Mutational analysis of a nanobody designed against a Deinococcus L-PSP protein

The starting design was a 118-residue nanobody modelled against the helices and adjoining loops of a putative endoribonuclease L-PSP from Deinococcus.

Target sequence: MNSDSRTSGAQPPAGPAASARRPFSLTRKAAGLLFISGQVGLDPQTQQLVPGGFASEFAQMMTNLTGILEAHQLSLADLVSVNVYLTTPDDYTRLNELYLAAFADPLPTRTTVIVQALPLGASVEIQGTAALGGAETA

Starting nanobody: QVQLQESGGGLVQAGGSLRLSCAASGTKSPIFYYGWYRQAPGKERELVAGIFSNGGTLYADSVKSRFTISRDNAKNTVYLQMNSLKPEDTAVYYCAATPPDEGPSIYWGQGTQVTVSS

In silico complex, binder last:
């Protein structure tokens, strides 16, 4: 392994062959809920964290979460609960600003925890649970 | 796939204004997030401003109150109004977009040069 190149490489994205198995499901459905594995600000094409700092990681993280929800025909409005993980309390006020900028009512319940480290050296991670079968009014 | 085209860069004297535009094409879904980033020579690329699909905005502290980000969803276009420009704002400005439906990757424009002379 030559380098930790999360943000440094100028490599063109390659569509990776799906060769390694994750030791977990991206999503699971049960009891009318969609459980979603934690998301970080990872660019899926490069498998690296996006450049630009905490706010940029947050934006990509939310984009990744939104993409998973849309694959199930859901949106952020269908989230009922989230857990947010930070690596420093210094980011808490910034988190709240970004969070309110990204979400609209109704807001999910939220727990925020400061942890020692996150995968890939991420600065923020979100785990969401959504309600399935959002009713459409005719 | 998503393609981004920036415009509006140039040379301006300190205290002046510029308006950057970035048009997105090749997407089937609305863009969830647009960002303006900048990179000066020898520096890392940094976030300047961002805007989510619900209209929520964020700004770097160094540009807060001087720059305004906005979006026109009908034109798939994001704007950065830059007022009270300073020599420190000199950089290549990049548009970024993160559409969820095309594999939620970040897509980058080619960049537009902004040069603020004293």
């Amino acid at each position: 392994m030559n380098s930790d190149s999360r943000t440094s490489g100028a490599q063109p994205p390659a569509g990776p062959a799906a060769s390694a198995r994750r030791p977990f499901s991206l999503t699971r459905k049960a009891a009318g809920l969609l459980f979603i594995s934690g998301q970080v600000g990872l660019d899926p094409q490069t498998q690296q964290l996006v450049p630009g700092g905490f706010a940029s990681e947050f934006a990509q993280m939310m984009t990744n979460l939104t993409g998973i929800l849309e694959a199930h025909q859901l949106s952020l409005a269908d989230l009922v609960s989230v857990n947010v993980y930070l690596t420093t309390p210094d980011d808490y006020t910034r988190l709240n600003e970004l969070y309110l900028a990204a979400f609209a009512d109704p807001l999910p319940t939220r727990t925020t925890v400061i942890v020692q480290a996150l995968p890939l050296g991420a600065s923020v991670e979100i785990q969401g649970t959504a309600a399935l079968g959002g009713a459409e009014t005719a | 796939q998503v393609q981004l085209q920036e415009s509006g860069g140039g040379l301006v004297q300190a205290g002046g204004s510029l308006r950057l535009s970035c048009a997105a094409s090749g997407t089937k879904s609305p863009i969830f997030y647009y960002g303006w980033y900048r990179q000066a020579p020898g520096k890392e690329r940094e976030l300047v401003a961002g805007i989510f699909s619900n209209g929520g905005t964020l700004y770097a502290d160094s540009v807060k109150s001087r720059f305004t980000i906005s979006r026109d969803n009908a034109k798939n276009t994001v704007y950065l109004q830059m007022n009270s420009l300073k020599p420190e704002d000199t950089a290549v400005y990049y548009c970024a977009a993160t559409p969820p439906d095309e594999g939620p990757s970040i897509y980058w424009g080619q960049g537009t040069q902004v040069t603020v002379s004293s």

Residues are numbered sequentially along each chain, not by an antibody scheme. In CDR1, Phe32 rested against target Met62, Thr63 and Leu76. In CDR2, Phe52 covered target Phe58, Ala59, Ala101 and Ala102. CDR3 reached target Thr63, Thr66, Glu70 and the Asp43 loop, while framework residues Tyr37, Leu47 and Trp108 met the target between Pro51 and Ser56. All structures described here, and all gains or losses in binding, were estimated by computation rather than measured.

In round 1, Phe52Tyr + Leu58Lys was predicted to diminish binding greatly. Phe52 had covered a nonpolar patch and Leu58 had touched target Leu98, so a hydroxyl and a charge may have been unwelcome there. The variant could not be placed reliably, leaving its contacts unknown.

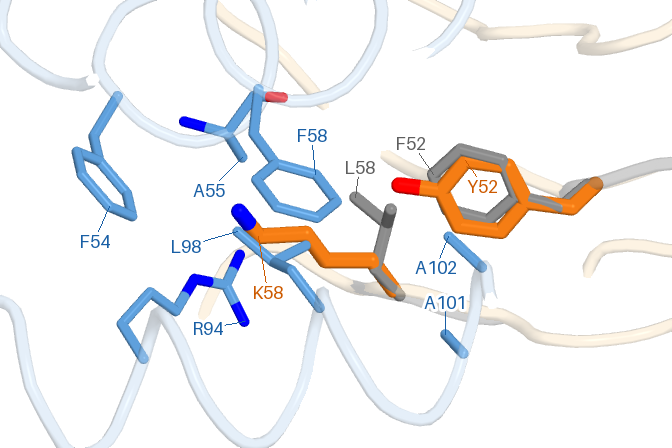
Phe52Tyr + Leu58Lys overlaid on the earlier pose near target Phe58, Leu98 and Ala101, with old side chains gray, new ones orange and target residues blue. Only one of the repeated predictions is pictured each time, with dashes for its possible hydrogen bonds; the text follows the consensus of the predictions, so the two can differ.

Tyr33Pro, in round 2, gave a far poorer predicted binder. Tyr33 had leaned on target Ala59, and no dependable pose emerged without it. Proline removes the aromatic ring and constrains the backbone, either of which could have disturbed CDR1.

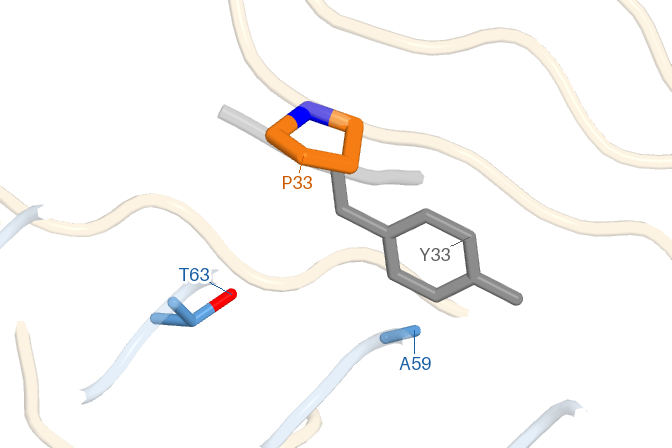
Tyr33Pro beside target Ala59 and Thr63.

Round 3 introduced Phe32Arg + Ser105Glu, which was expected to reduce affinity. The pose was uncertain, but arginine may have suited target Met62 and Leu76 poorly, and glutamate may have repelled target Asp43, the serine's hydrogen-bond partner.

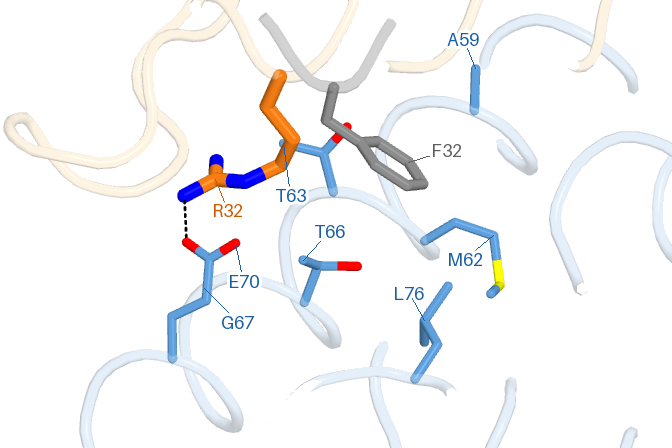
Phe32Arg near target Met62, Thr63 and Leu76.

With Asn54Asp + Tyr59Trp in round 4, the nanobody was predicted to bind much more weakly. Asn54 had hydrogen-bonded to the target backbone at Ala101, Ala102 and Phe103, and the Tyr59 backbone to target Arg94. Aspartate lacks asparagine's donor group, a possible cause, although no reliable pose was available to check.

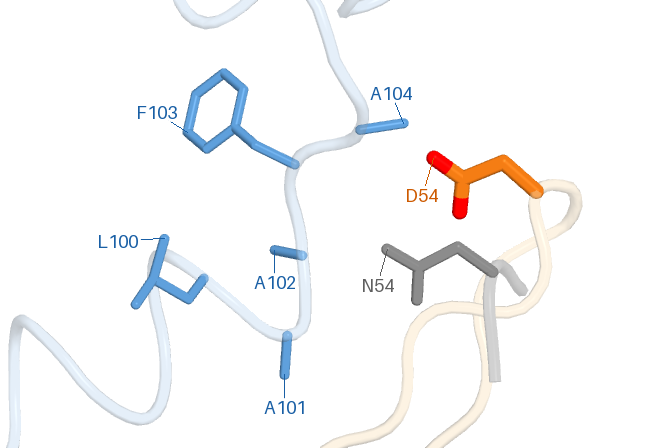
Asn54Asp beside target Ala101, Ala102 and Phe103.

In round 5, Tyr33Phe + Asn54Thr was predicted to boost binding greatly, and it replaced the start as the best design so far. Phe33 still met target Ala59, while Thr54 kept only the bond to the target's Ala101 backbone. Elsewhere, nanobody Arg45 gained a backbone hydrogen bond with target Gly52. The local contacts did not explain so large a gain, and neither mutation could be credited alone.

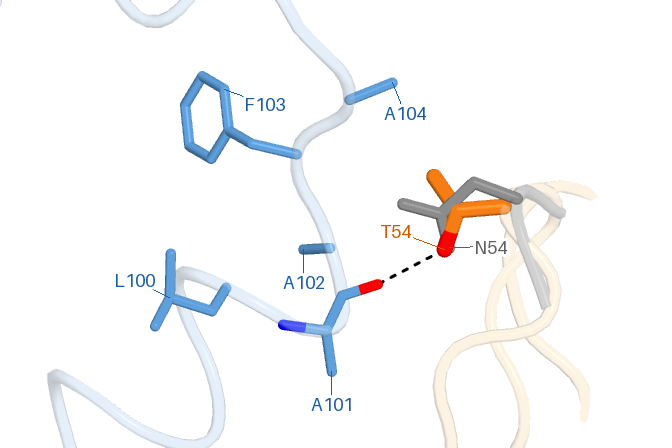
Asn54Thr beside target Ala101, Ala102 and Phe103.

Pro100Ala + Ser105Glu, in round 6, was expected to reduce affinity sharply. Ala100 retained proline's contact with target Thr66 but not Glu70, and Glu105 lay against target Gln45 as serine had. Framework contacts with target Pro51 and Gly52 also disappeared, suggesting that an altered CDR3 had shifted the nanobody.

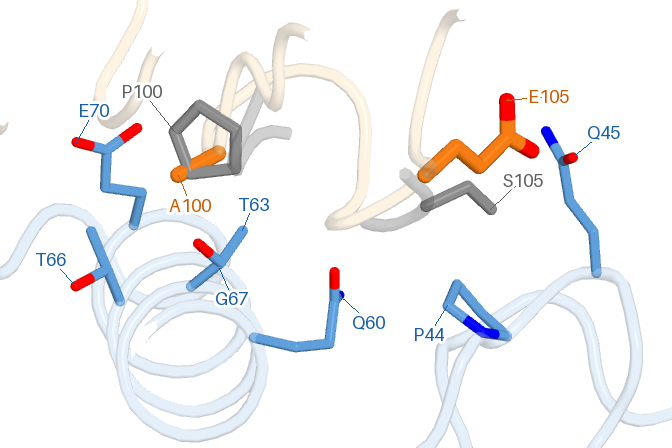
Pro100Ala + Ser105Glu with target Gln45, Thr66 and Glu70.

Round 7 tested Tyr59Ser + Pro100Tyr, a poorer predicted binder. Ser59 preserved the backbone bond to target Arg94, and Tyr100 still met target Thr66 and Glu70. The unchanged contacts offered no explanation, though proline's rigidity may have mattered.

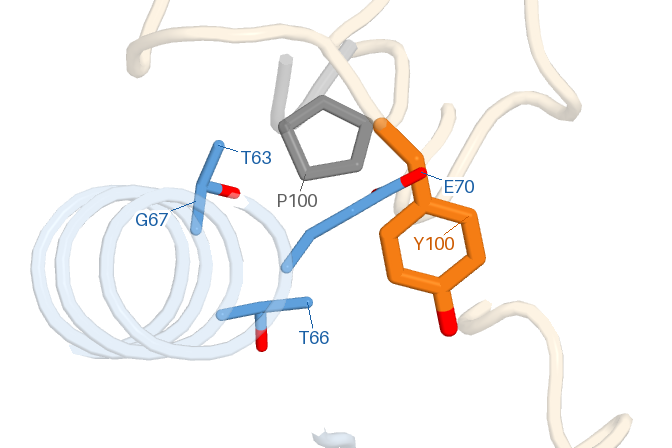
Pro100Tyr near target Thr66 and Glu70.

In round 8, Pro104Gly was expected to enhance affinity and was carried forward. Proline had rested against target Thr63 and Asn64, whereas glycine made a backbone hydrogen bond to target Gln60. Its flexibility may have let this part of CDR3 settle more comfortably.

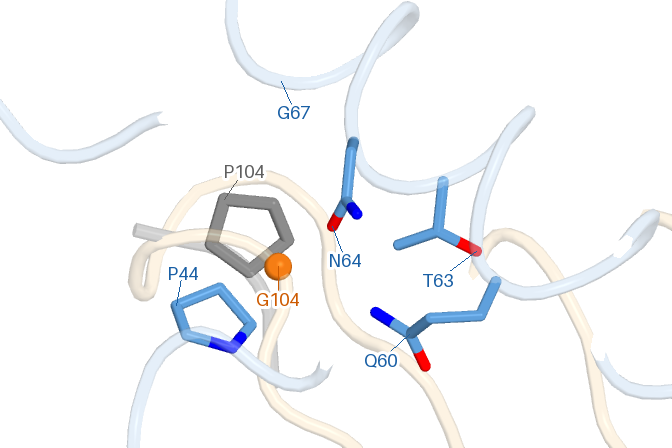
Pro104Gly beside target Gln60, Thr63 and Asn64.

Phe32Gly, in round 9, was predicted to be very harmful. The ring had spanned target Met62, Thr63, Thr66 and Leu76, and glycine made no lasting contact. As a lone mutation, it implied that covering this largely nonpolar surface was important.

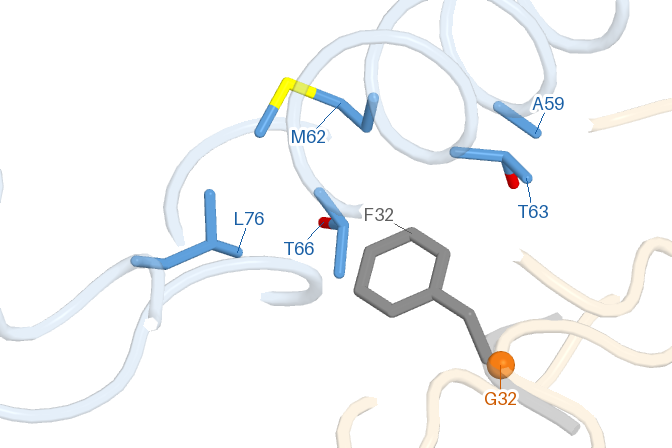
Phe32Gly with target Met62, Thr63, Thr66 and Leu76.

Round 10 combined Gly56Arg + Ile106Val and was predicted to diminish binding substantially. Gly56 had only grazed target Ala101; arginine lay against it and bonded to the target backbone at Leu100 and Phe103. Val106 kept target Asp43 and gained a backbone bond to Gln45, but lost Val50. Nanobody Leu47 also lost its backbone bond with target Gly52, and Ser105 its contact with target Gln45. The new bonds apparently did not compensate.

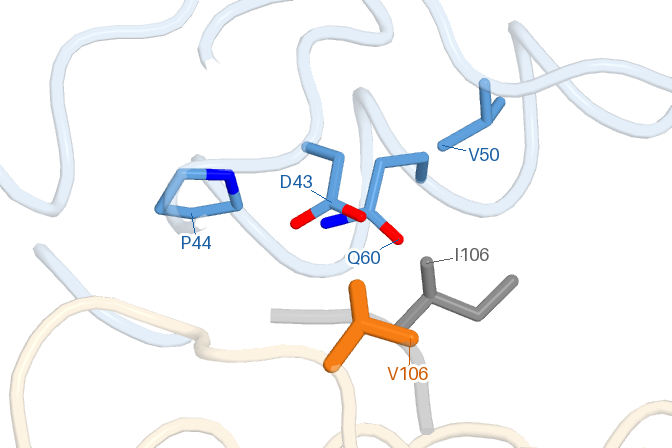
Ile106Val near target Asp43 and Val50.

In round 11, Phe32Thr + Asp101Gln produced a much poorer predicted binder. Thr32 reached target Thr63 and Thr66 but not the hydrophobic Met62 and Leu76, probably because it was too small. Gln101 gave up a marginal contact with target Glu70, and nanobody Arg45 no longer touched target Pro51.

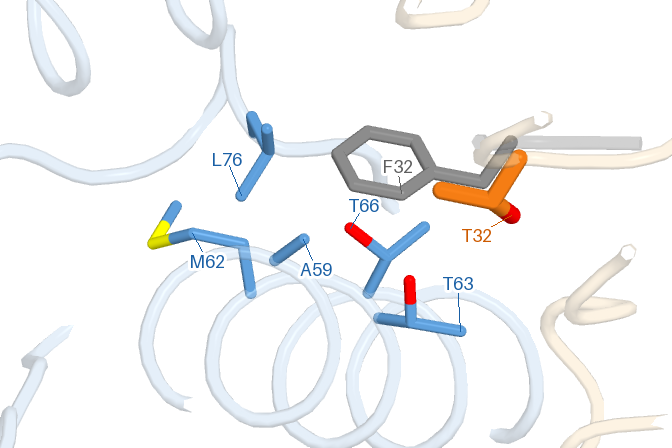
Phe32Thr with target Met62, Thr63, Thr66 and Leu76.

Phe32Tyr + Gly103Arg, in round 12, was expected to reduce affinity greatly. Tyr32 kept all of phenylalanine's partners, and Arg103, like glycine, hardly met the target. Nanobody Glu102 gained target Ala71, but Arg45 and Ile106 lost target Pro51 and Val50, respectively. The cost could have come from a hydroxyl near nonpolar residues or from losing a flexible glycine.

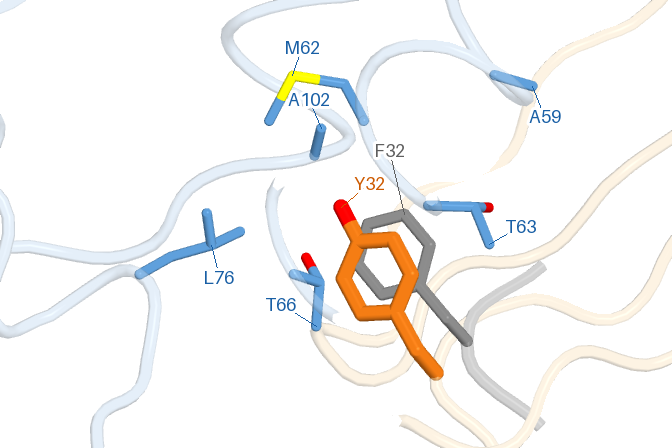
Phe32Tyr near target Met62, Thr66 and Leu76.

Round 13 brought Phe52Leu + Gly103Tyr, which was predicted to bind far more weakly. Leu52 held target Ala101 and Ala102 but lost Phe58 and Ala59, and nanobody Phe32 lost target Leu76. Tyr103 merely brushed the surface. Leucine seemed too short to bridge the two target helices.

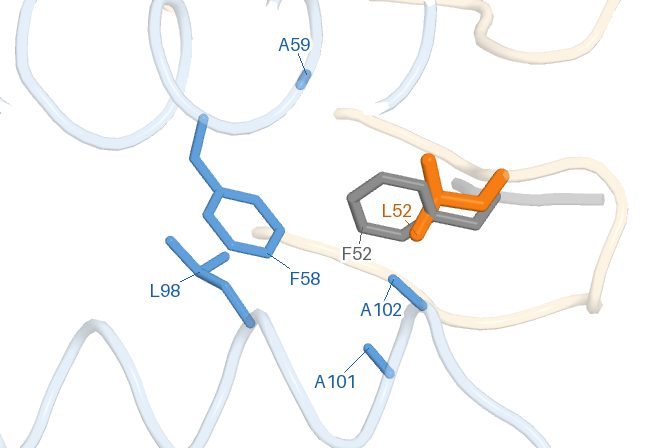
Phe52Leu with target Phe58, Ala59, Ala101 and Ala102.

In round 14, Ile106Val alone was predicted to be harmful. Valine stayed against target Asp43 but again lost Val50, suggesting that isoleucine's extra carbon supplied useful hydrophobic reach.

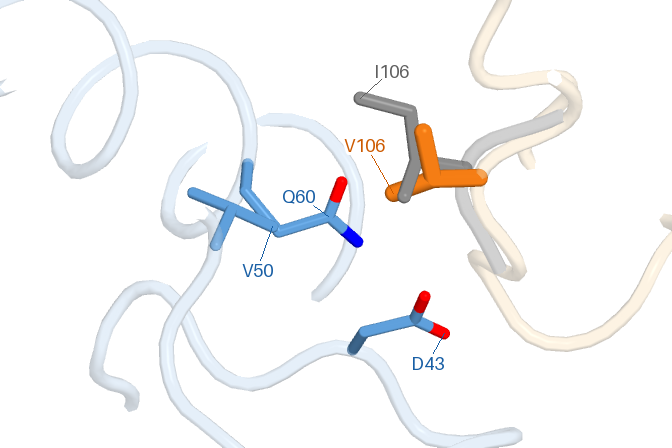
Ile106Val beside target Asp43, Val50 and Gln60.

Phe52Tyr + Tyr107Asp, in round 15, was predicted to diminish binding severely. Tyr52 lost target Phe58 and Ala59, perhaps because its hydroxyl fitted that nonpolar patch badly. Asp107 lost a faint contact with target Gln45, and neighbouring Ile106 came away from target Asp43 and Val50, possibly through repulsion between the acids. Nanobody Arg45 also parted from target Pro51.

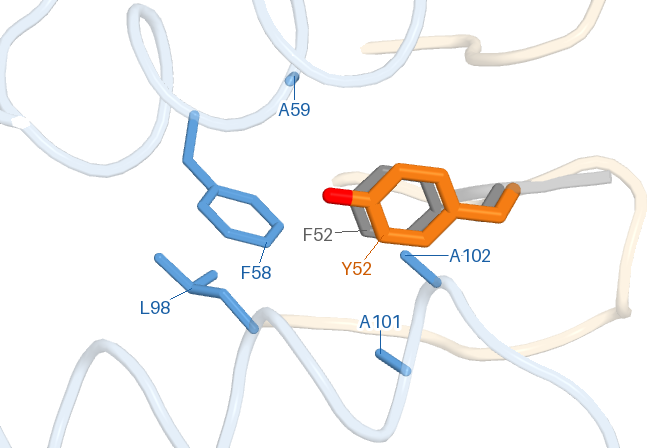
Phe52Tyr near target Phe58, Ala59 and Ala102.

Round 16 tested Tyr59Gln + Pro100Tyr, which was expected to reduce affinity. Both positions kept their partners, as in round 7. Nanobody Asp101 gained contact with target Glu70, while Ser105 and Ile106 lost target Gln45 and Val50, respectively, hinting that CDR3 had moved without its proline.

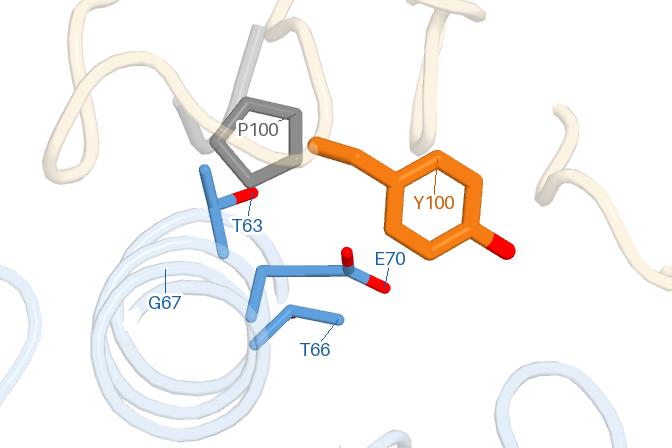
Pro100Tyr with target Thr63, Thr66 and Glu70.

In round 17, Phe52Met + Thr54Gly was predicted to be highly harmful. Met52 kept most of phenylalanine's partners but, like leucine and tyrosine, missed target Ala59. Gly54 had no hydroxyl to bond to the target's Ala101 backbone, and nanobody Leu47 lost its bond with target Gly52.

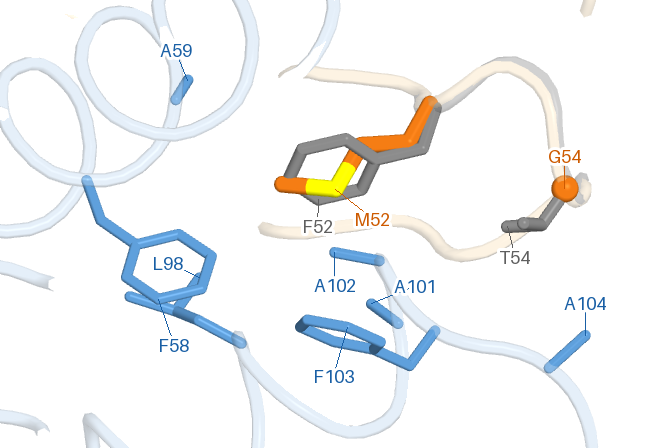
Phe52Met + Thr54Gly near target Phe58, Ala59 and Ala101.

With Leu58Tyr + Pro99Leu in round 18, the nanobody was predicted to bind more tightly, and both mutations were kept. Tyr58 retained target Ala55 and Leu98 and added Arg94, whose long side chain can lie against an aromatic ring. Leu99, like proline, only skimmed target Thr63. Nanobody Phe52 gained target Leu98, although Arg45, Gly104 and Ser105 lost contacts with target Pro51, Gln60 and Gln45, respectively. Broader packing by CDR2 was a plausible cause, but the mutations were not tested separately.

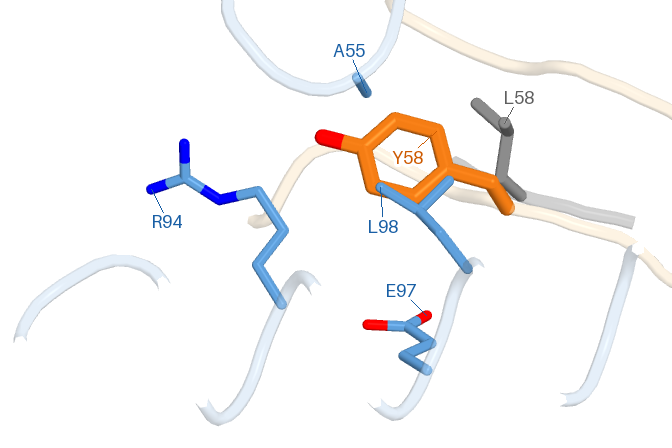
Leu58Tyr beside target Ala55, Arg94 and Leu98.

The best design overall carried Tyr33Phe + Asn54Thr + Leu58Tyr + Pro99Leu + Pro104Gly. It was a far better predicted binder than the start, with a confidently modelled interface.

Final nanobody: QVQLQESGGGLVQAGGSLRLSCAASGTKSPIFFYGWYRQAPGKERELVAGIFSTGGTYYADSVKSRFTISRDNAKNTVYLQMNSLKPEDTAVYYCAATLPDEGGSIYWGQGTQVTVSS

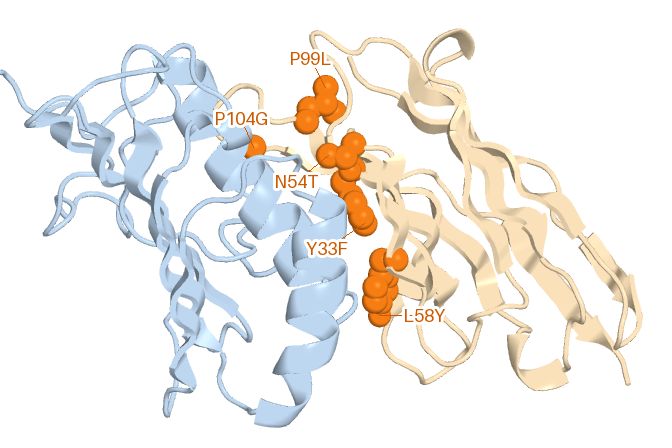
The final complex, with the target pale blue, the nanobody pale orange and the mutated side chains as orange spheres.

Against this target, the predictions favored aromatic rings on the helical face: nanobody Phe32 over target Met62 and Leu76, and Phe52 bridging target Phe58 and Ala59 to Ala101 and Ala102. They also favored Ile106, long enough to reach target Val50, and a flexible glycine at nanobody position 104. Phe33 on target Ala59 and Thr54 bonded to the target backbone were supported as a pair, as were Leu99 and Tyr58, the latter against target Arg94 and Leu98.

The predictions disfavored small side chains at nanobody position 32, proline at 33 and shortening at 106. On the evidence of paired mutations only, they also disfavored a charge or ring hydroxyl at 32, replacing Phe52 or Pro100, bulk at 103, and acids at 105 or 107 near target Asp43. Extra contacts brought no predicted gain when the hold on target Val50 was lost, and the favored designs all kept the framework against target Pro51 and Gly52.